Target, FAD assembly factor SdhE from Gammaproteobacteria: MDSIKRARLGWRCRRGMRELDVLLMRYMDRDYERADAAEQAAFETLLDFQDPEILDLLTGRLTAQDVRLQDVVERLLSND

Starting antibody Fv (chains H: and L:, each numbered sequentially; unprefixed residues belong to the target): VH: EVQLVESGGGLVQPGGSLRLSCAASGFTISDSSIHWVRQAPGKGLEWVAAIRPDVTLKYYADSVKGRFTISADTSKNTAYLQMNSLRAEDTAVYYCSRSNRYSPFDVWGQGTLVTVSS VL: DIQMTQSPSSLSASVGDRVTITCRASQDIYDYLAWYQQKPGKAPKLLIYSATSLQSGVPSRFSGSRSGTDFTLTISSLQPEDFATYYCQQALSFPFTFGQGTKVEIK

Predicted structure:
Amino acid sequence: MDSIKRARLGWRCRRGMRELDVLLMRYMDRDYERADAAEQAAFETLLDFQDPEILDLLTGRLTAQDVRLQDVVERLLSND
Amino acid sequence: EVQLVESGGGLVQPGGSLRLSCAASGFTISDSSIHWVRQAPGKGLEWVAAIRPDVTLKYYADSVKGRFTISADTSKNTAYLQMNSLRAEDTAVYYCSRSNRYSPFDVWGQGTLVTVSS
Amino acid sequence: DIQMTQSPSSLSASVGDRVTITCRASQDIYDYLAWYQQKPGKAPKLLIYSATSLQSGVPSRFSGSRSGTDFTLTISSLQPEDFATYYCQQALSFPFTFGQGTKVEIK
Repeated sequence: MDSIKRARLGWRCRRGMRELDVLLMRYMDRDYERADAAEQAAFETLLDFQDPEILDLLTGRLTAQDVRLQDVVERLLSND
Repeated sequence: EVQLVESGGGLVQPGGSLRLSCAASGFTISDSSIHWVRQAPGKGLEWVAAIRPDVTLKYYADSVKGRFTISADTSKNTAYLQMNSLRAEDTAVYYCSRSNRYSPFDVWGQGTLVTVSS
Repeated sequence: DIQMTQSPSSLSASVGDRVTITCRASQDIYDYLAWYQQKPGKAPKLLIYSATSLQSGVPSRFSGSRSGTDFTLTISSLQPEDFATYYCQQALSFPFTFGQGTKVEIK
């Protein structure tokens, strides 16, 4: 992944809530480059959401219909 | 120019139904979250419902859950609010608005009046 | 649900006055707070988002600040076009909720 793309994605991960920032940046550090193209695209779509939308997915108040988006949510919540 | 235009308001009896439309121009609604916010005469603002059309996420205020349905037709660049089982307390000007990840409600329509009266 | 308590409900002021409106959240909302201006018969207009960020095209006499769960909208020198009703709104979680509004009137 080129450094410009990584920097732009990192900037998009910073929301101003520590708990959310930690989870999104962890995905960038741990998971993004190892994910397939469909999961990478789903993560980038999630970064365009409003924070309350992301929080509802993370707390389980909603489940995403798109399987790849739900896969990203499950990765974000995983401590492994 | 980015615009939202509401339509479909009118006078309806209690228990009746109306469908409101929110037509967007200057941007694509599939890239945004579209919200309905209402204001009873002489009162404050109350958030009603939201939709993110591209992934079909929908949200409702408790006061309208089960009675109102938000939807979108991306081919017409239009969101809708189907209002059933209307009550006097639903009387309000209904605004649609756009929200994005950086700022909530940066674009508003001019509103459409719904009056629920016998 | 997050309750937004706005005060005062109304105030009277003269052109040139410094005006301060406060809003308190019932729980921590970080900086997920917006301020709107609404004139009679018009839709609300976004002034401030993220507690302190000025929306494009809004005059610099408007500013927002935060201390914990207390948020403040300040108009440094009130102008004739600023007589309106102002609302705060939390944007942390659904349902989004607004303060009750503050009507700023001519003294």

All structures were generated by modelling, and their binding effects were predicted rather than measured.

## Variant 1: CDR-H1 and CDR-H2

With H:p.Ser33Asp/H:p.Tyr59Val, predicted affinity decreased sharply relative to the starting Fv, which remained the working design. H:Ser33 had hydrogen-bonded to Gln50 and Glu53, while H:Tyr59 lay against Glu53, Asp56 and Leu62. No reliable pose emerged, but aspartate may have repelled Glu53, and valine lacked the ring's reach.

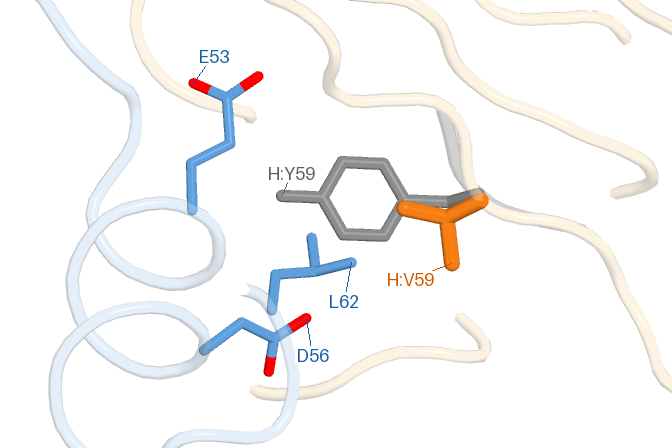
H:p.Tyr59Val overlaid on the earlier pose near Glu53, Asp56 and Leu62, with the old side chain gray, the new orange and target residues blue. In every panel, a dashed line is a polar contact in that particular model; the description keeps to bonds found in a majority of the models.

## Variant 2: CDR-H2 and CDR-H3

The edits H:p.Tyr59Leu/H:p.Ser99Asp greatly weakened predicted binding and left the pose uncertain. H:Ser99 had hydrogen-bonded to Gln50. Plausibly, a carboxylate was unwelcome near this acidic surface, or leucine could not replace the broad tyrosine ring.

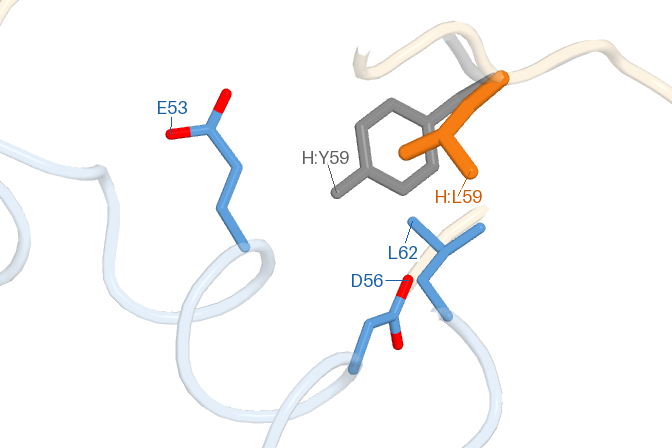
H:p.Tyr59Leu overlaid on the earlier pose near Glu53, Asp56 and Leu62.

## Variant 3: CDR-H3 and CDR-L1

After H:p.Arg101Glu/L:p.Tyr32Asp, the complex was expected to form far less readily. H:Arg101 had hydrogen-bonded to the Arg12 and Leu47 backbones and packed against Arg12 and Asp48, despite nearby positive charge from Arg12 and Arg15. L:Tyr32 had contacted Met17 and hydrogen-bonded to Asp51. The pose was unresolved, but the new acids may have repelled Asp48 and Asp51.

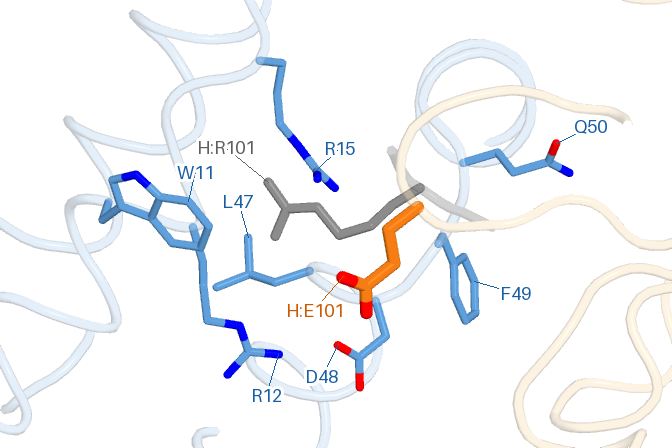
H:p.Arg101Glu overlaid on the earlier pose near Arg12, Arg15, Leu47 and Asp48.

## Variant 4: CDR-H3

For H:p.Asn100Leu/H:p.Arg101Phe, computed affinity fell steeply, with no dependable pose. H:Asn100 had only grazed Gln50. Neither hydrophobic side chain could donate hydrogen bonds, which may have mattered on this polar patch.

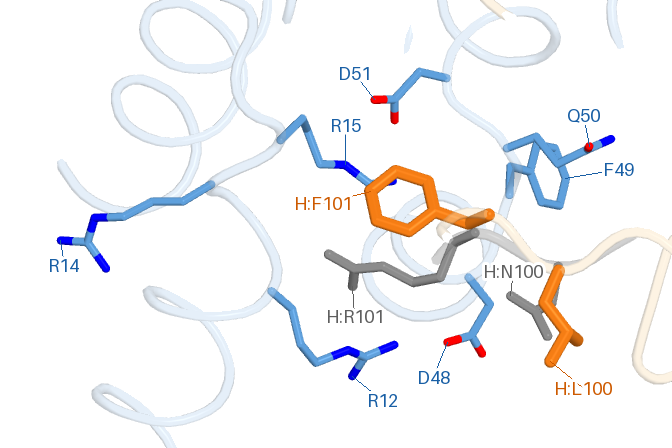
H:p.Asn100Leu/H:p.Arg101Phe overlaid on the earlier pose near Arg12, Asp48 and Gln50.

## Variant 5: CDR-L3

The pair L:p.Ser93Asn/L:p.Phe96His weakened modelled binding. L:Phe96 had rested on Pro52, which L:Ser93 only brushed. The new pose was uncertain, although the smaller, more polar histidine may have covered the proline less well.

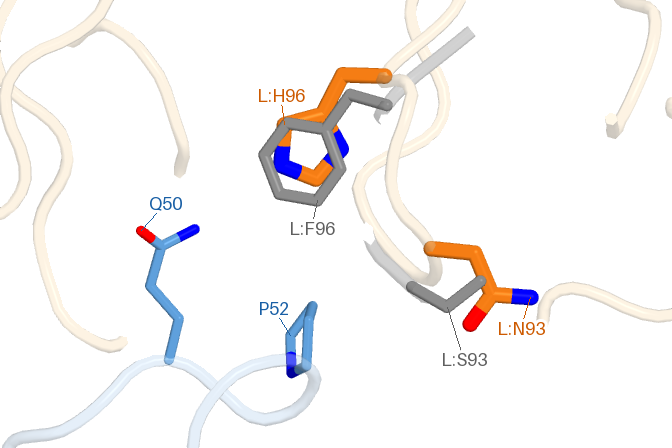
L:p.Ser93Asn/L:p.Phe96His beside Gln50 and Pro52.

## Variant 6: CDR-H2 and CDR-H3

With H:p.Leu57Ile/H:p.Arg101Asp, the complex was predicted to form much less readily and could not be placed reliably. H:Leu57 had packed against Phe49. Isoleucine preserved its hydrophobicity, so the charge reversal near Asp48 seemed the likelier cause, though it was not tested alone.

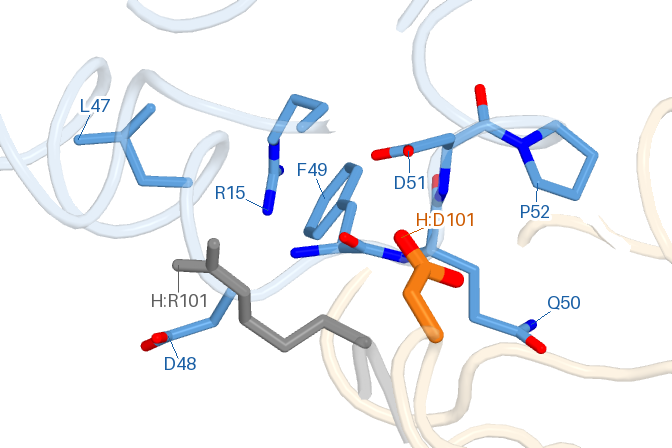
H:p.Arg101Asp overlaid on the earlier pose near Arg15, Asp48 and Asp51.

## Variant 7: CDR-H2 and CDR-H3

For H:p.Arg52Asn/H:p.Tyr102Trp, predicted affinity decreased. H:Arg52 had lain against Phe49 and formed a salt bridge with Glu53, whereas H:Tyr102 had no consistent contact. No firm pose was obtained, but neutral asparagine could not have preserved the ion pair.

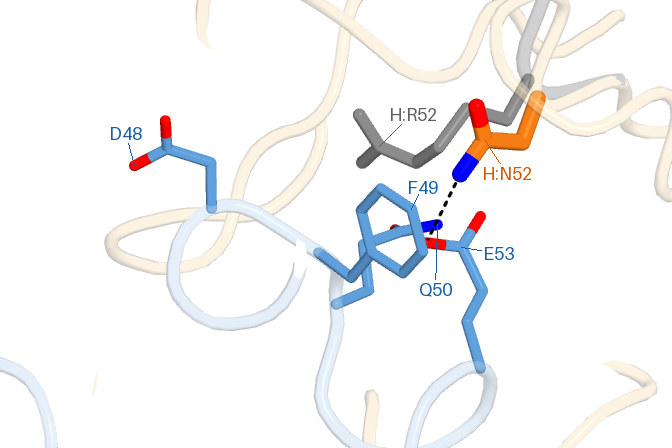
H:p.Arg52Asn beside Phe49 and Glu53.

## Variant 8: CDR-H3 and CDR-L3

The edits H:p.Arg101Tyr/L:p.Phe94Tyr markedly weakened computed binding, leaving the pose unsettled. L:Phe94 had packed against Pro52 and Glu53. Its added hydroxyl may have fitted poorly, or a rigid ring may have failed to reproduce the backbone hydrogen bonds made by H:Arg101.

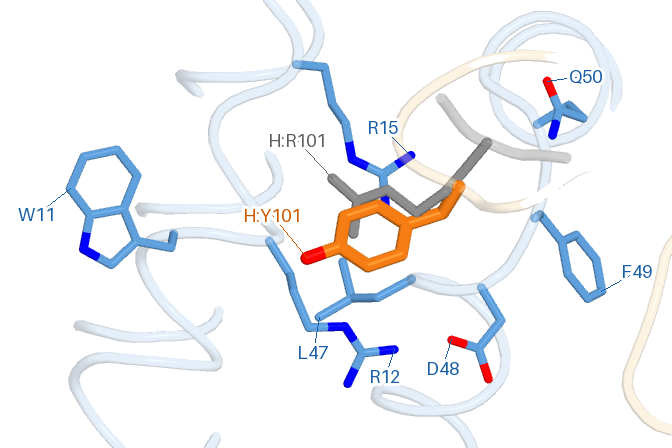
H:p.Arg101Tyr beside Arg12, Leu47 and Asp48.

## Variant 9: CDR-H2 and CDR-L1

After H:p.Arg52Ser/L:p.Tyr32Asn, the complex was expected to form far less readily, and its geometry was uncertain. Serine lacked the charge to pair with Glu53 and the length to cover Phe49. Asparagine removed the ring beside Met17 and Asp51, but its contribution could not be separated.

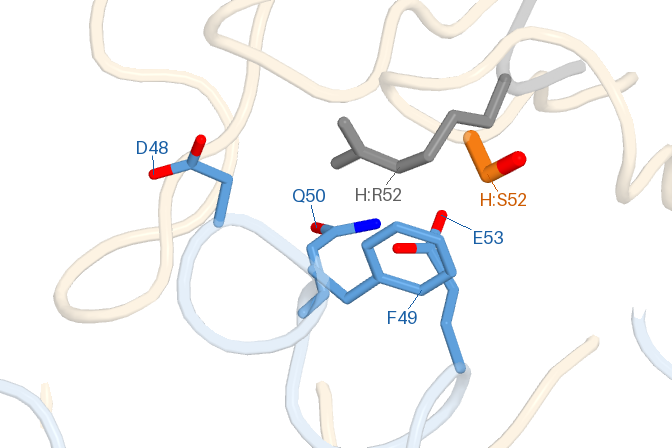
H:p.Arg52Ser beside Phe49 and Glu53.

## Variant 10: CDR-L1 and CDR-L3

With L:p.Tyr30Glu/L:p.Phe94Tyr, modelled affinity dropped sharply, without a trustworthy pose. L:Tyr30 had packed against Met17 and hydrogen-bonded to Glu19. Glutamate possibly suited neither that hydrophobic neighbour nor the acid, and the hydroxyl at L:94 remained another suspect.

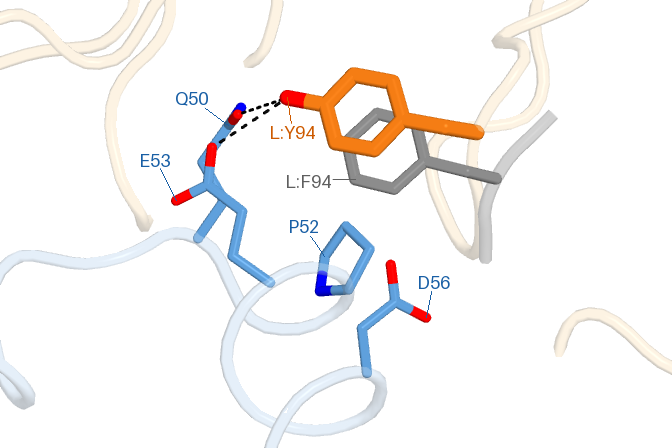
L:p.Phe94Tyr beside Pro52 and Glu53.

## Variant 11: CDR-H3 and CDR-L1

The pair H:p.Asn100Phe/L:p.Tyr32Phe greatly weakened predicted binding. It put a bulky ring near Gln50 and deleted the hydroxyl available to Asp51. Crowding at H:100 was conceivable, but with no reliable pose the cause stayed open.

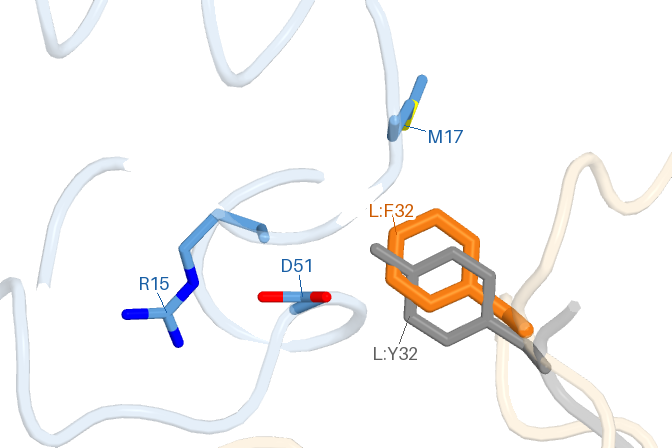
L:p.Tyr32Phe beside Arg15, Met17 and Asp51.

## Variant 12: CDR-H2 and CDR-L3

With H:p.Arg52Met/L:p.Leu92Phe, the complex was predicted to form much less readily and had no settled pose. L:Leu92 had lightly touched Met17, Pro52 and Leu55. Methionine offered length without charge, suggesting that the Glu53 salt bridge mattered, although the larger L:92 ring may also have interfered.

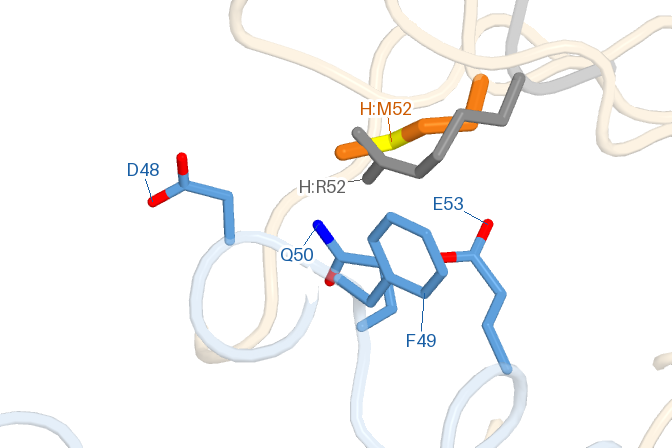
H:p.Arg52Met beside Phe49 and Glu53.

## Variant 13: CDR-H2 and CDR-L3

For H:p.Val55Phe/L:p.Ala91Ile, computed affinity decreased, and the working design was still the starting Fv. H:Val55 had sat against Phe49, and L:Ala91 had grazed Pro52. Either enlargement may have exceeded the available room, though the pose was too uncertain to tell.

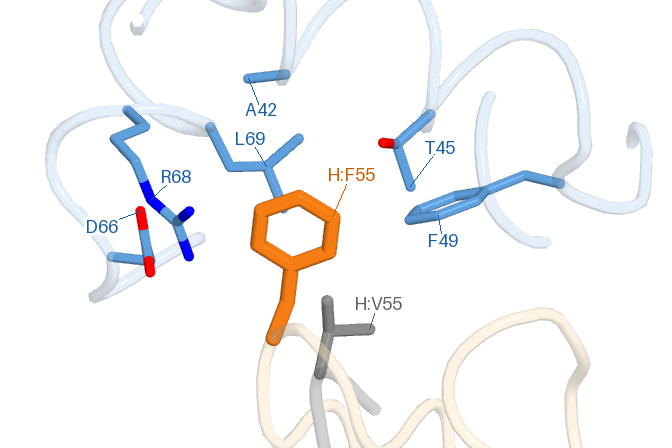
H:p.Val55Phe beside Thr45, Phe49 and Leu69.

## Variant 14: CDR-H2 and CDR-L3

The edits H:p.Asp54Leu/L:p.Ala91Val strengthened predicted binding and were carried forward. H:Asp54 had made no stable contact, whereas leucine packed against Phe49, plausibly extending the hydrophobic cover of that ring. L:Val91 brushed Gln50 instead of Pro52.

Elsewhere, H:Tyr59 gained a hydrogen bond to Asp56 but left Leu62, H:Leu57 met Glu53, and H:Asn100 settled against Asp48. Hydrogen bonds from H:Ser33 to Glu53 and from H:Arg101 to the Arg12 backbone disappeared.

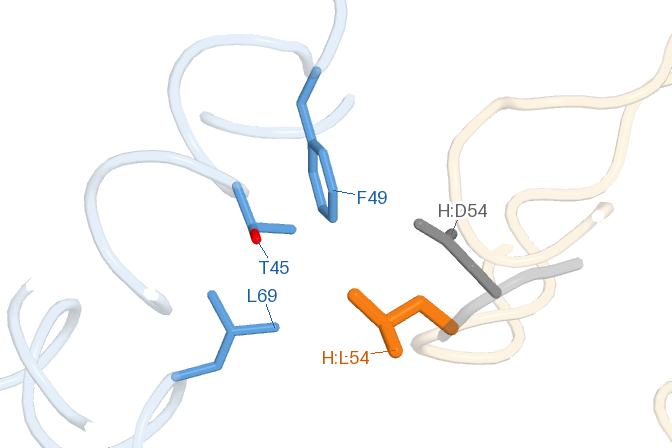
H:p.Asp54Leu beside Thr45, Phe49 and Leu69.

## Variant 15: CDR-H2 and CDR-L3

After H:p.Leu57Ala/L:p.Leu92His, the complex was expected to form more readily, and both edits joined the working design. H:Leu57 had contacted Glu53 and the target's own Leu57, whereas alanine lay against Leu62. L:His92 packed against Met17, which leucine had only skimmed. The smaller H:57 side chain may have eased the fit, or the histidine ring may have added useful contact.

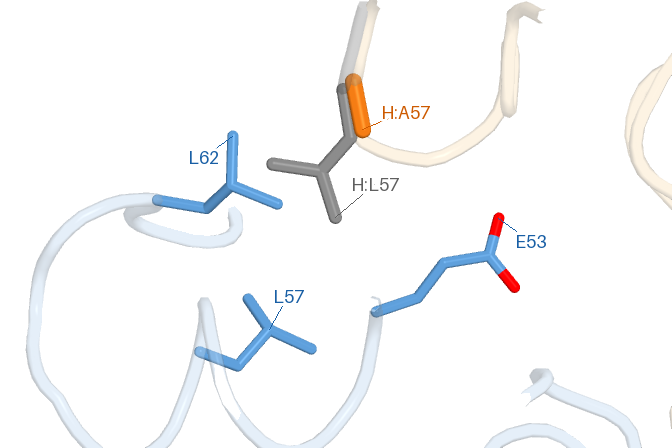
H:p.Leu57Ala beside target Glu53, Leu57 and Leu62.

## Variant 16: CDR-H3 and CDR-L3

With H:p.Asn100Asp/L:p.Val91Ala, predicted affinity fell far below that of the working design, which was retained. H:Asn100 had packed against Asp48, but aspartate made only slight contact with Asp48 and Gln50, consistent with repulsion between the acids. L:Ala91 returned to grazing Pro52. H:Arg101 gained packing against Asp48 but lost a hydrogen bond to the Arg15 backbone.

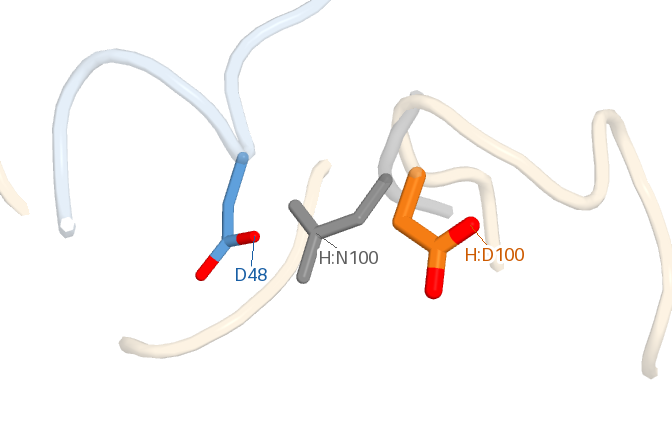
H:p.Asn100Asp beside Asp48.

## Variant 17: CDR-L1

The pair L:p.Tyr30Leu/L:p.Tyr32Asn strengthened modelled binding and was kept. L:Leu30 preserved the tyrosine's packing against Gly16 and Met17. L:Tyr32 had packed against and hydrogen-bonded to both Asp51 and Arg15, the latter bond through the backbone, whereas asparagine only brushed Asp51.

H:Arg101 now formed a salt bridge with Asp51, perhaps using the vacated space, which may have outweighed the loss of its Arg15 backbone bond and of the L:His92 contact with Met17. The same L:32 edit had accompanied a large predicted loss in variant 9, suggesting that H:p.Arg52Ser or the different background was responsible there.

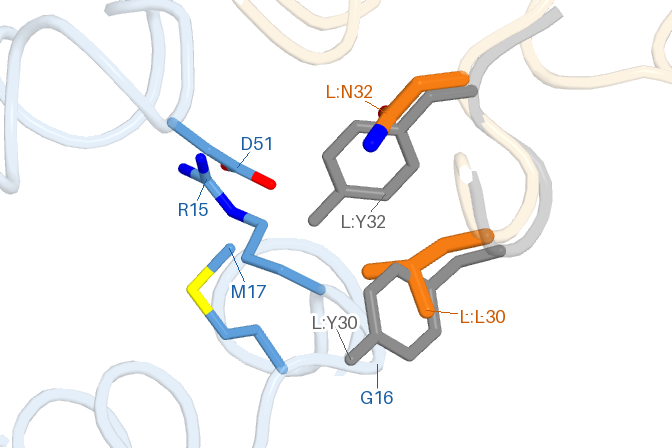
L:p.Tyr30Leu/L:p.Tyr32Asn beside Arg15, Gly16, Met17 and Asp51.

## Overall design and target preferences

Variant 17 was the best design, with a confidently modelled interface and much stronger predicted binding than the start. It carried H:p.Asp54Leu/H:p.Leu57Ala/L:p.Tyr30Leu/L:p.Tyr32Asn/L:p.Ala91Val/L:p.Leu92His.

Final sequence: VH: EVQLVESGGGLVQPGGSLRLSCAASGFTISDSSIHWVRQAPGKGLEWVAAIRPLVTAKYYADSVKGRFTISADTSKNTAYLQMNSLRAEDTAVYYCSRSNRYSPFDVWGQGTLVTVSS VL: DIQMTQSPSSLSASVGDRVTITCRASQDILDNLAWYQQKPGKAPKLLIYSATSLQSGVPSRFSGSRSGTDFTLTISSLQPEDFATYYCQQVHSFPFTFGQGTKVEIK

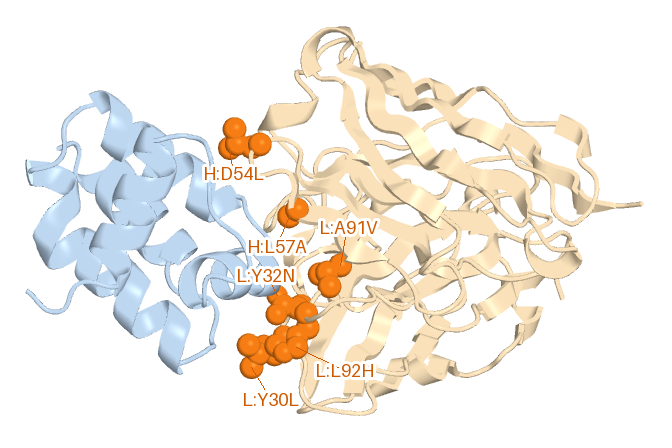
The whole final complex, with the target pale blue, the binder pale orange and side chains differing from the start as orange spheres.

Because edits came in pairs, preferences at single positions remained inferences. The predictions favored arginines at H:52 and H:101, paired with Glu53 and Asp51; every variant replacing either fared worse, even though H:Arg101 sat near Arg15. Neutral polar residues completed this region, with H:Tyr59 hydrogen-bonding to Asp56, H:Asn100 against Asp48 and H:Tyr102 bonding to the Arg12 backbone.

They also favored hydrophobic cover of modest size: H:Leu54 and H:Val55 on Phe49, H:Ala57 on Leu62, and L:Leu30 on Gly16 and Met17. Phenylalanines at L:94 and L:96 suited Pro52, and a small side chain at L:32 appeared to leave Asp51 accessible to H:Arg101.

The predictions argued against adding bulk at H:55 or H:100, making the rings over Pro52 more polar, and, most consistently, introducing acidic side chains near Glu19 or the acidic stretch from Asp48 to Asp56.